# Fitting a nanobody to a DsrE family protein

The surface this nanobody covers on its target, a DsrE family protein, is formed by two helices and the loops that follow them. The helices offer nonpolar alanines and leucines beside a charged glutamate, while glycines in the loops leave the backbone accessible. Everything said here about binding, contacts and outcomes alike, comes from computed structure predictions and has not been measured.

Target sequence: MMRVMGITLADRSFERAHHAFVLAAGALALGREVVLFGGGLSVAALCRDWSSLDDVGLDQMFQSRGVAGFETLRSAIFELGGEVLACEAGMKASGLTQADLCPSVRICGVTTFLERTIDAQILSL

Starting nanobody: EVQLVESGGGLVQPGGSLRLSCAASGFTISDYAMSWVRQAPGKGLEWIGVILTDGMLFYNPSLKSLVTISRDNSKNTLYLQMNSLRAEDTATYYCARFLGNENGKSYSDRIIWGQGTTVTVSS

Structure prediction before any mutation:
Amino acid sequence: MMRVMGITLADRSFERAHHAFVLAAGALALGREVVLFGGGLSVAALCRDWSSLDDVGLDQMFQSRGVAGFETLRSAIFELGGEVLACEAGMKASGLTQADLCPSVRICGVTTFLERTIDAQILSL
Amino acid sequence: EVQLVESGGGLVQPGGSLRLSCAASGFTISDYAMSWVRQAPGKGLEWIGVILTDGMLFYNPSLKSLVTISRDNSKNTLYLQMNSLRAEDTATYYCARFLGNENGKSYSDRIIWGQGTTVTVSS
């Protein structure tokens, strides 16, 4: 039995977003359905250009030590069919539009995430 | 037409090895994430592992020491090498292809399945 895993993010932390992607990719690789919601300023992690996250220099350090990079983990989530949602309020707060997001990301309100995850295992980072 | 055809199943003794093949047609195998999944009699699906488009591999940790997933892009074929087989590895083994994250599709609609090949491990 595999419950849906719902994952939320709220800030510009590279490290929190990276860890959320680790959890999402891992769950998807085990056959679990994943809904990932970037709330607040974490919508920056869902952009094609994610360089506005805090501490992005950690990405190269992680890869140099054998830890999967940000792009690798995010691509895995998309390839494995993870549902990735960007908070509409967060997009407005950041001055971002659909054109800034990775193509597969859908803009929605928090109520869409809550509806999709009613009986899910929820992780908030 | 997209098709996945598994082969290589059969009867094998405990401790033996077996390599399963999944021949893909109608698409290029290296363009999609591909997976092996198994179902033992009377049990649910158990994911074995995934190979991503760039070749990165994710394995079910309970099976990682027993299996190896690979692909041969020139033959458009996915492989599952299984070693040190046990009676509990008796199952139907399926190849699966992910469609990726397409808006408006349910999770189950994003996976294309083969028909499966049966492995029986018996002394």

Below, target residues are identified as such, and all others belong to the binder. At the start, framework residue W47 lies against target L30 and G31. In CDR2, the second binding loop, T53 hydrogen-bonds to target E79. In CDR3, F98 rests on target L80, while N101 and R110 bond to the nearby target backbone. Each mutant is made from the template, the best design so far, and is compared with it.

## 1. A33N, F98I and N101M

What happens when A33N in CDR1 joins F98I and N101M in CDR3? Predicted binding is far weaker, and the template stays.

In the template, A33 touches target E79, F98 covers target L80, and N101 hydrogen-bonds to the backbone of target F78 and G82. The mutant cannot be placed reliably, so its contacts are unknown. Losing an aromatic ring or a hydrogen-bonding amide could matter, but no edit can be singled out.

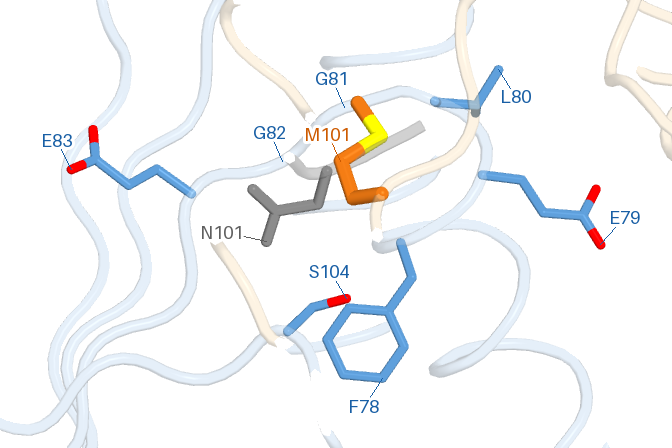
N101M near target F78, G81 and G82, with the mutant laid onto the template's pose, the old side chain gray, the new one orange and target residues blue. Only one of the repeated predictions is pictured each time, with dashes for its possible hydrogen bonds; the text goes by what most predictions agree on, which may be fewer bonds.

## 2. N101M, N103S and R110L

How does N101M fare alongside N103S and R110L? This mutant is a much poorer predicted binder and is dropped.

Before the edits, N103 only grazes target R106, whereas R110 hydrogen-bonds to the backbone of target G81. Afterward there is no trustworthy pose to inspect. Methionine and leucine cannot donate side-chain hydrogen bonds as N101 and R110 can, which may explain the loss. Although both mutants so far contain N101M, neither isolates it.

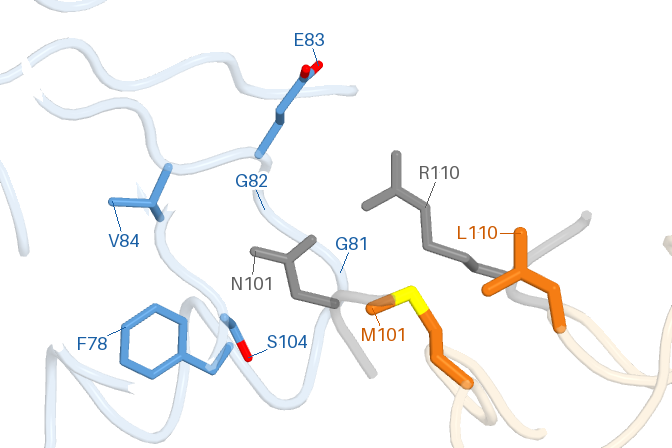
N101M and R110L near target F78, G81 and G82, with the mutant laid onto the template's pose.

## 3. V50P

What does V50P do at the start of CDR2? It makes predicted binding far stronger, and the mutant becomes the template.

Proline sits against target A29 and L80 just as valine does, and both side chains suit that nonpolar patch. Elsewhere, N101 loses its packing against target G81. These contacts do not explain the gain. Proline restricts the backbone, so an effect on local shape is one possibility.

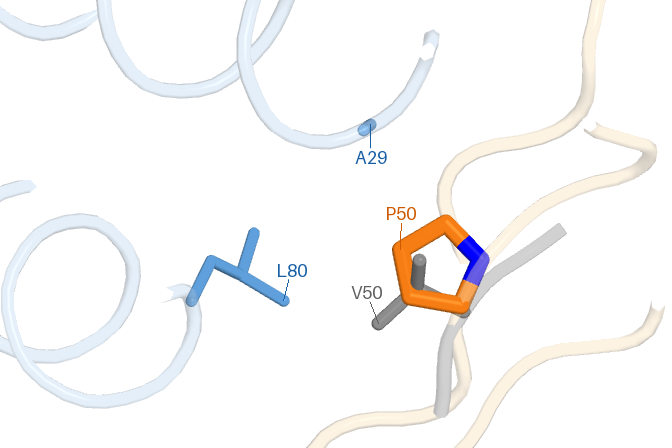
V50P beside target A29 and L80.

## 4. F58I

What follows when F58I trades a CDR2 ring for a smaller, branched side chain? The result is a better predicted binder, so I58 is carried forward with P50.

F58 reaches target A25 and A29, while I58 keeps only the latter contact. Isoleucine may fit more comfortably against this helix while preserving nonpolar character, though the contacts alone do not show why it is preferred.

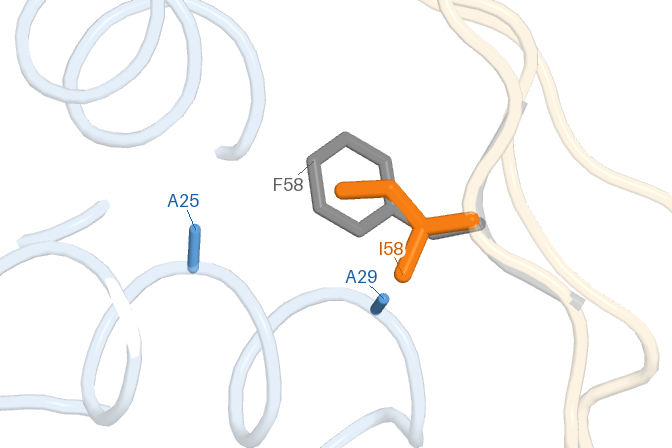
F58I beside target A25 and A29.

## 5. P50V, L99R and G100P

Suppose P50V restores the valine while L99R and G100P alter CDR3: which way does the prediction move? Predicted binding is stronger, and all three edits enter the template.

V50 keeps the contact with target L80 but loses that with target A29. Where L99 has no steady partner, R99 brushes target E79, L80 and G81. P100, like the glycine before it, only skims target F78, E79 and G81.

The binder also shifts its pose. S35 gains a hydrogen bond to the backbone of target A29, V37 meets target L30, and W47 exchanges target G31 for target G26. Meanwhile L52 leaves target L80, and I58 leaves target A29. Replacing flexible glycine with proline may shape CDR3 for this arrangement, but the credit belongs to the edits as a group.

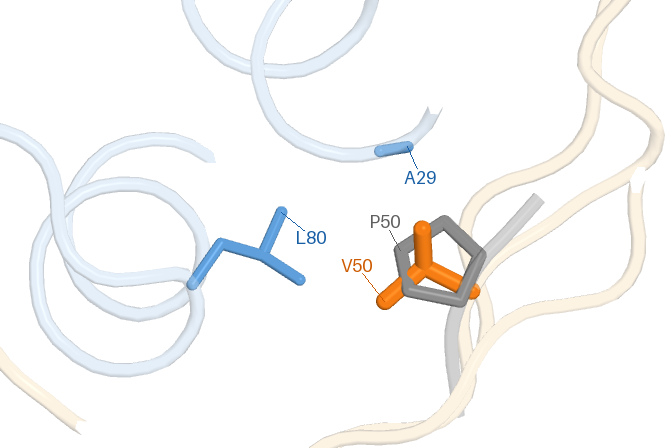
P50V beside target A29 and L80, with the old binder laid onto the new pose.

## 6. R99G, E102D and Y107R

How does CDR3 respond to R99G, E102D and Y107R? Predicted binding becomes much weaker, and none is kept.

The template's Y107 bonds to the backbone of target L28 and L80 and lies across target L28, G31, R32, E33 and G81. Arginine preserves the bonds but gives up the packing against target G31, R32 and E33. Position 99 stays marginal, and position 102 has no steady contact either way.

The pose shifts too, undoing the contacts that S35, V37 and W47 have just gained. A flat ring may cover the target loop better than arginine does, although glycine at 99 could also loosen CDR3.

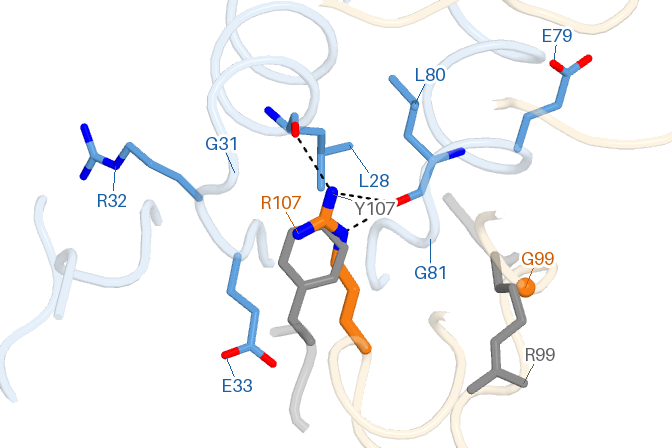
Y107R and R99G with target L28, G31 to E33, and E79 to G81.

## 7. P100Y

What if P100Y alone puts an aromatic ring into CDR3? The mutant is a poorer predicted binder, so proline stays.

Proline makes only glancing contact, whereas tyrosine packs against target F78 and S104 and hydrogen-bonds to the latter. Yet S35 loses its bond to target A29, V37 leaves target L30, and W47 leaves target G26. The local gain seems to come at the expense of the fit against the other helix.

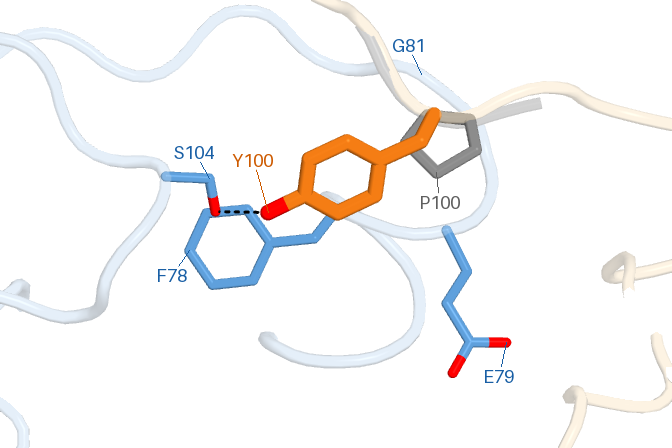
P100Y with target F78, E79, G81 and S104.

## 8. L52K, T53Y and R99S

Where do L52K and T53Y in CDR2 lead, together with R99S? They lead to weaker predicted binding, and the template is unchanged.

L52 rests on target S75, A76 and E79. Lysine keeps these contacts, reaches target T72, and adds a hydrogen bond to target S75 and a salt bridge to target E79. Y53 retains the backbone bond to that glutamate but loses the one made by threonine's side chain. S99 remains peripheral, and A33 gains contact with target L80.

Threonine's short hydroxyl group may be worth more than new bonds from a flexible lysine, but the edits are not tested separately.

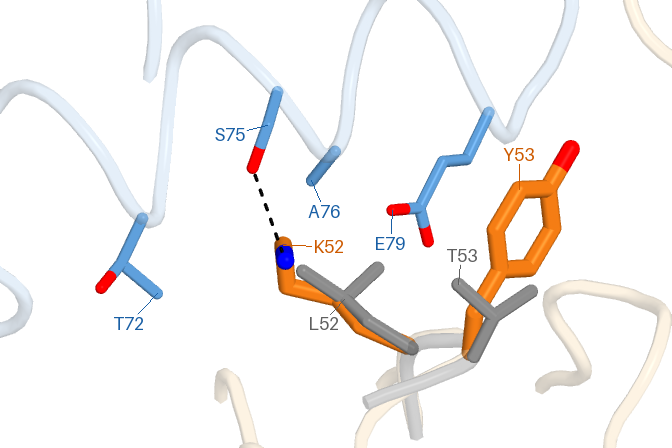
L52K and T53Y with target T72, S75, A76 and E79.

## 9. Y107F

How much does the hydroxyl removed by Y107F matter? Predicted binding is about the same, and the template keeps tyrosine.

Phenylalanine loses the hydrogen bonds to the backbone of target L28 and L80 but preserves all the ring's packing. N101 also slips off target E83. Recall that arginine here keeps the bonds and loses packing, in a much poorer predicted binder. That mutant carries other edits, but together the results suggest that the ring matters more than its hydroxyl.

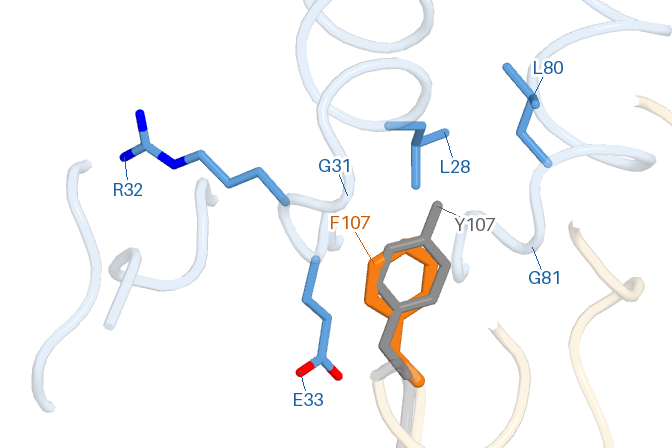
Y107F with target L28, G31, R32, E33, L80 and G81.

## 10. M56E

What does M56E achieve by placing a negative charge in CDR2? It leaves predicted binding essentially unchanged, so methionine remains.

Both side chains lie against target T72, and glutamate adds a hydrogen bond to it. A charged group must shed some water to make such a bond, and that cost may cancel the benefit.

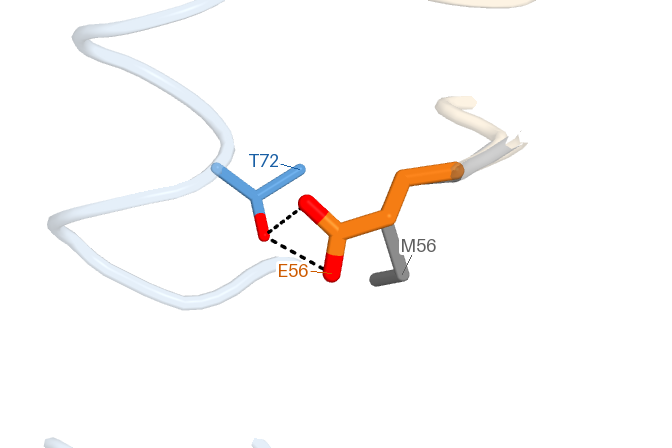
M56E beside target T72.

## 11. N103G

Does removing a CDR3 side chain with N103G make a difference? Predicted binding holds roughly level, and the edit is not adopted.

Neither residue makes steady contact with the target, so this side chain appears dispensable. N101 again loses its contact with target E83 at no clear cost.

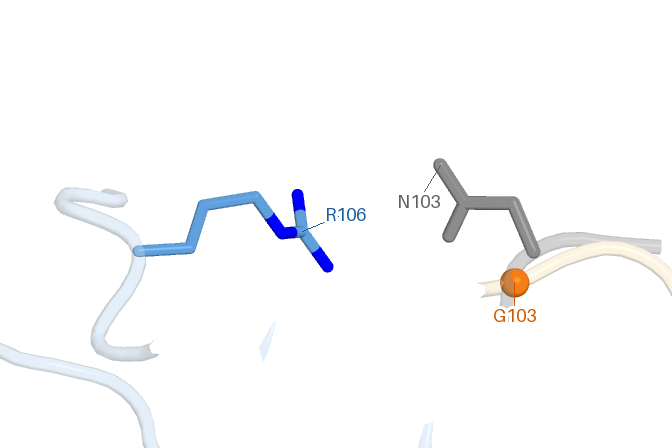
N103G with target R106.

## 12. M56Y, K105L and Y107F

What comes of combining M56Y and K105L with Y107F? A poorer predicted binder results, and the template stands.

Y56 touches target T72 as methionine does, position 105 has no steady contact before or after, and F107 again keeps its packing without the hydrogen bonds. Elsewhere, A33 gains target L80, but L52, I58 and N101 lose target S75, L73 and E83, respectively. Since Y107F alone is about neutral, suspicion falls on the other edits or the combination. A bulky ring at 56 might disturb its CDR2 neighbors.

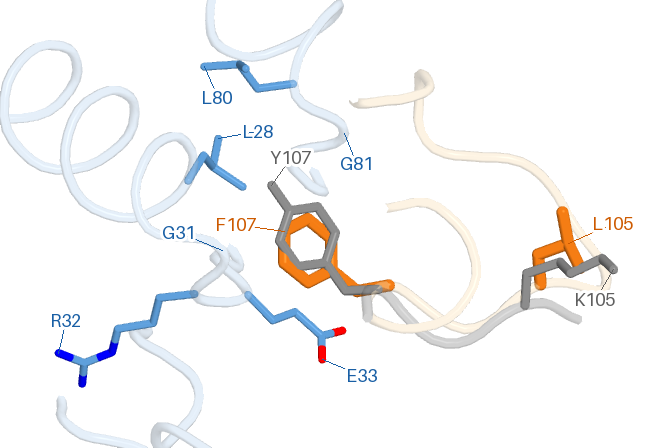
Y107F and K105L with target L28, G31 to E33, L80 and G81.

## 13. S35A, L52N and P100L

What happens when S35A, L52N and P100L alter all three binding loops? Predicted binding is far weaker, and the edits are discarded.

Alanine lacks the hydroxyl that links S35 to the backbone of target A29. N52 still touches target A76 and E79 but replaces packing against target S75 with a hydrogen bond. L100 presses on target E79, which proline only brushes.

Although I58 gains target A76 and P61 gains target V22, K64 and R110 lose their bonds to the backbone of target G66 and G81. The lost backbone bonds and the lost proline are both plausible causes.

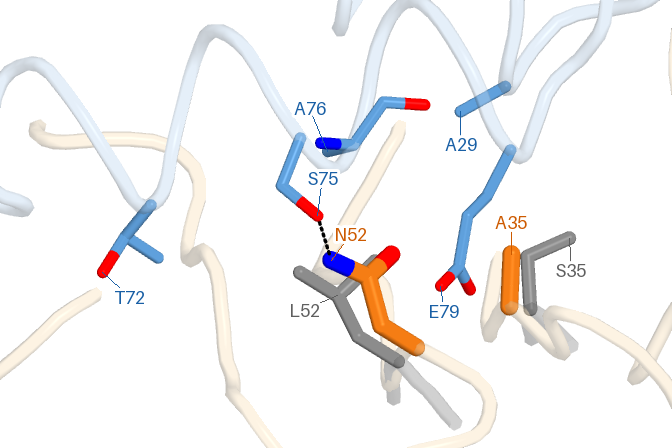
L52N and S35A with target A29, T72, S75, A76 and E79.

## 14. P100M

How does a flexible nonpolar side chain fare with P100M alone? This is a far poorer predicted binder, so P100 is retained.

Methionine turns a glancing contact with target F78 into packing, while V50 gains target A29 and I58 loses target L73. These modest changes hardly explain so large a drop. Nor does bulk alone, since the larger tyrosine costs less. Both replacements remove proline's backbone constraint, which may be what this position contributes.

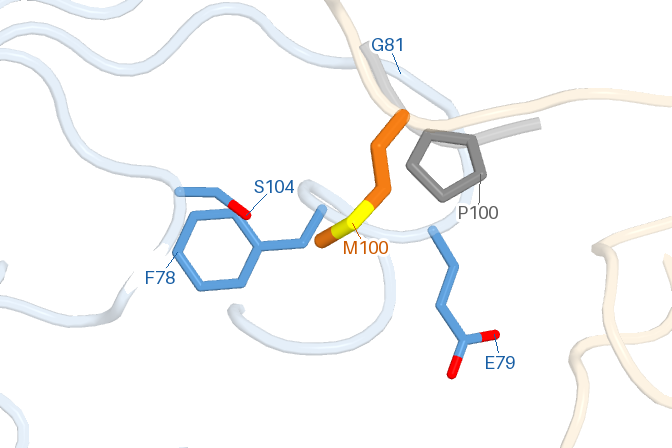
P100M with target F78, E79, G81 and S104.

## 15. R99Y, P100T and R110E

What if R99Y, P100T and R110E make CDR3 more negative? Predicted binding is much weaker, and the template is kept.

Y99 loses arginine's light contacts, T100 only grazes target E79, and E110 cannot donate arginine's hydrogen bond to the backbone of target G81. I58 gains target A76, but S35 and Y107 lose their bonds to target A29 and L28, and N101 leaves target E83. Removing positive charge near the target's glutamates may hurt, though that cannot be separated from removing proline.

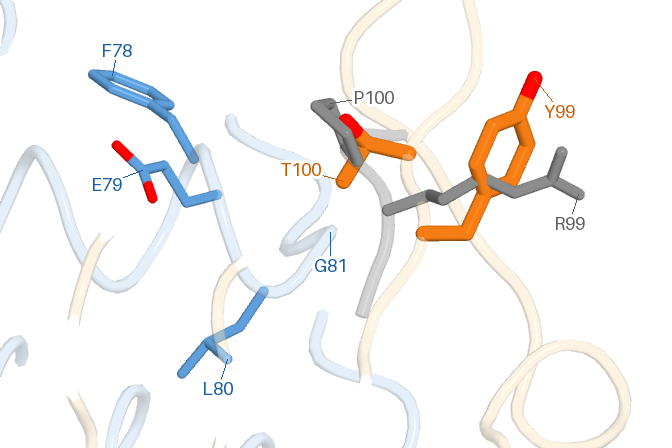
R99Y and P100T with target F78, E79, L80 and G81.

## What this target wants from a binder

The best design overall is mutant 5, a far better predicted binder than the starting nanobody, with a confidently modelled interface. It carries F58I, L99R and G100P, with position 50 back at valine.

Final sequence: EVQLVESGGGLVQPGGSLRLSCAASGFTISDYAMSWVRQAPGKGLEWIGVILTDGMLIYNPSLKSLVTISRDNSKNTLYLQMNSLRAEDTATYYCARFRPNENGKSYSDRIIWGQGTTVTVSS

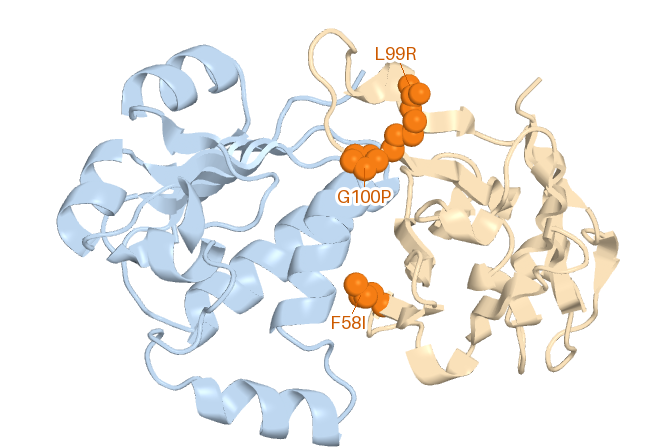
The whole final complex, with the target pale blue, the binder pale orange and the side chains that differ from the start as orange spheres.

The predictions favor nonpolar cover for both helices. Framework residues V37, W47 and W113 gather around target L30, F98 spans target L28, A29 and L80, and V50 also meets target L80. Along that same helix, L52 lies over target S75, A76 and E79, and I58 against target T72 and L73. Isoleucine is preferred to phenylalanine at 58, and proline is strongly preferred to valine at 50 in the starting design, though it is untested with the final CDR3.

Around this core, the favored design places small hydroxyl side chains at 35 and 53, bonding to the backbone of target A29 and to target E79, and arginine at 110, bonding to the backbone of target G81. Their importance is inferred only from combined edits. Single edits speak more clearly: position 100 favors proline, position 107 accepts tyrosine or phenylalanine, and positions 56 and 103 tolerate glutamate and glycine, respectively.

The predictions argue against replacing P100 and, less directly, against removing the ring at 107 or the hydrogen-bond donors at 35, 53 and 110. They also caution against adding contacts for their own sake, because on this surface a new local contact often comes with unchanged or weaker predicted binding.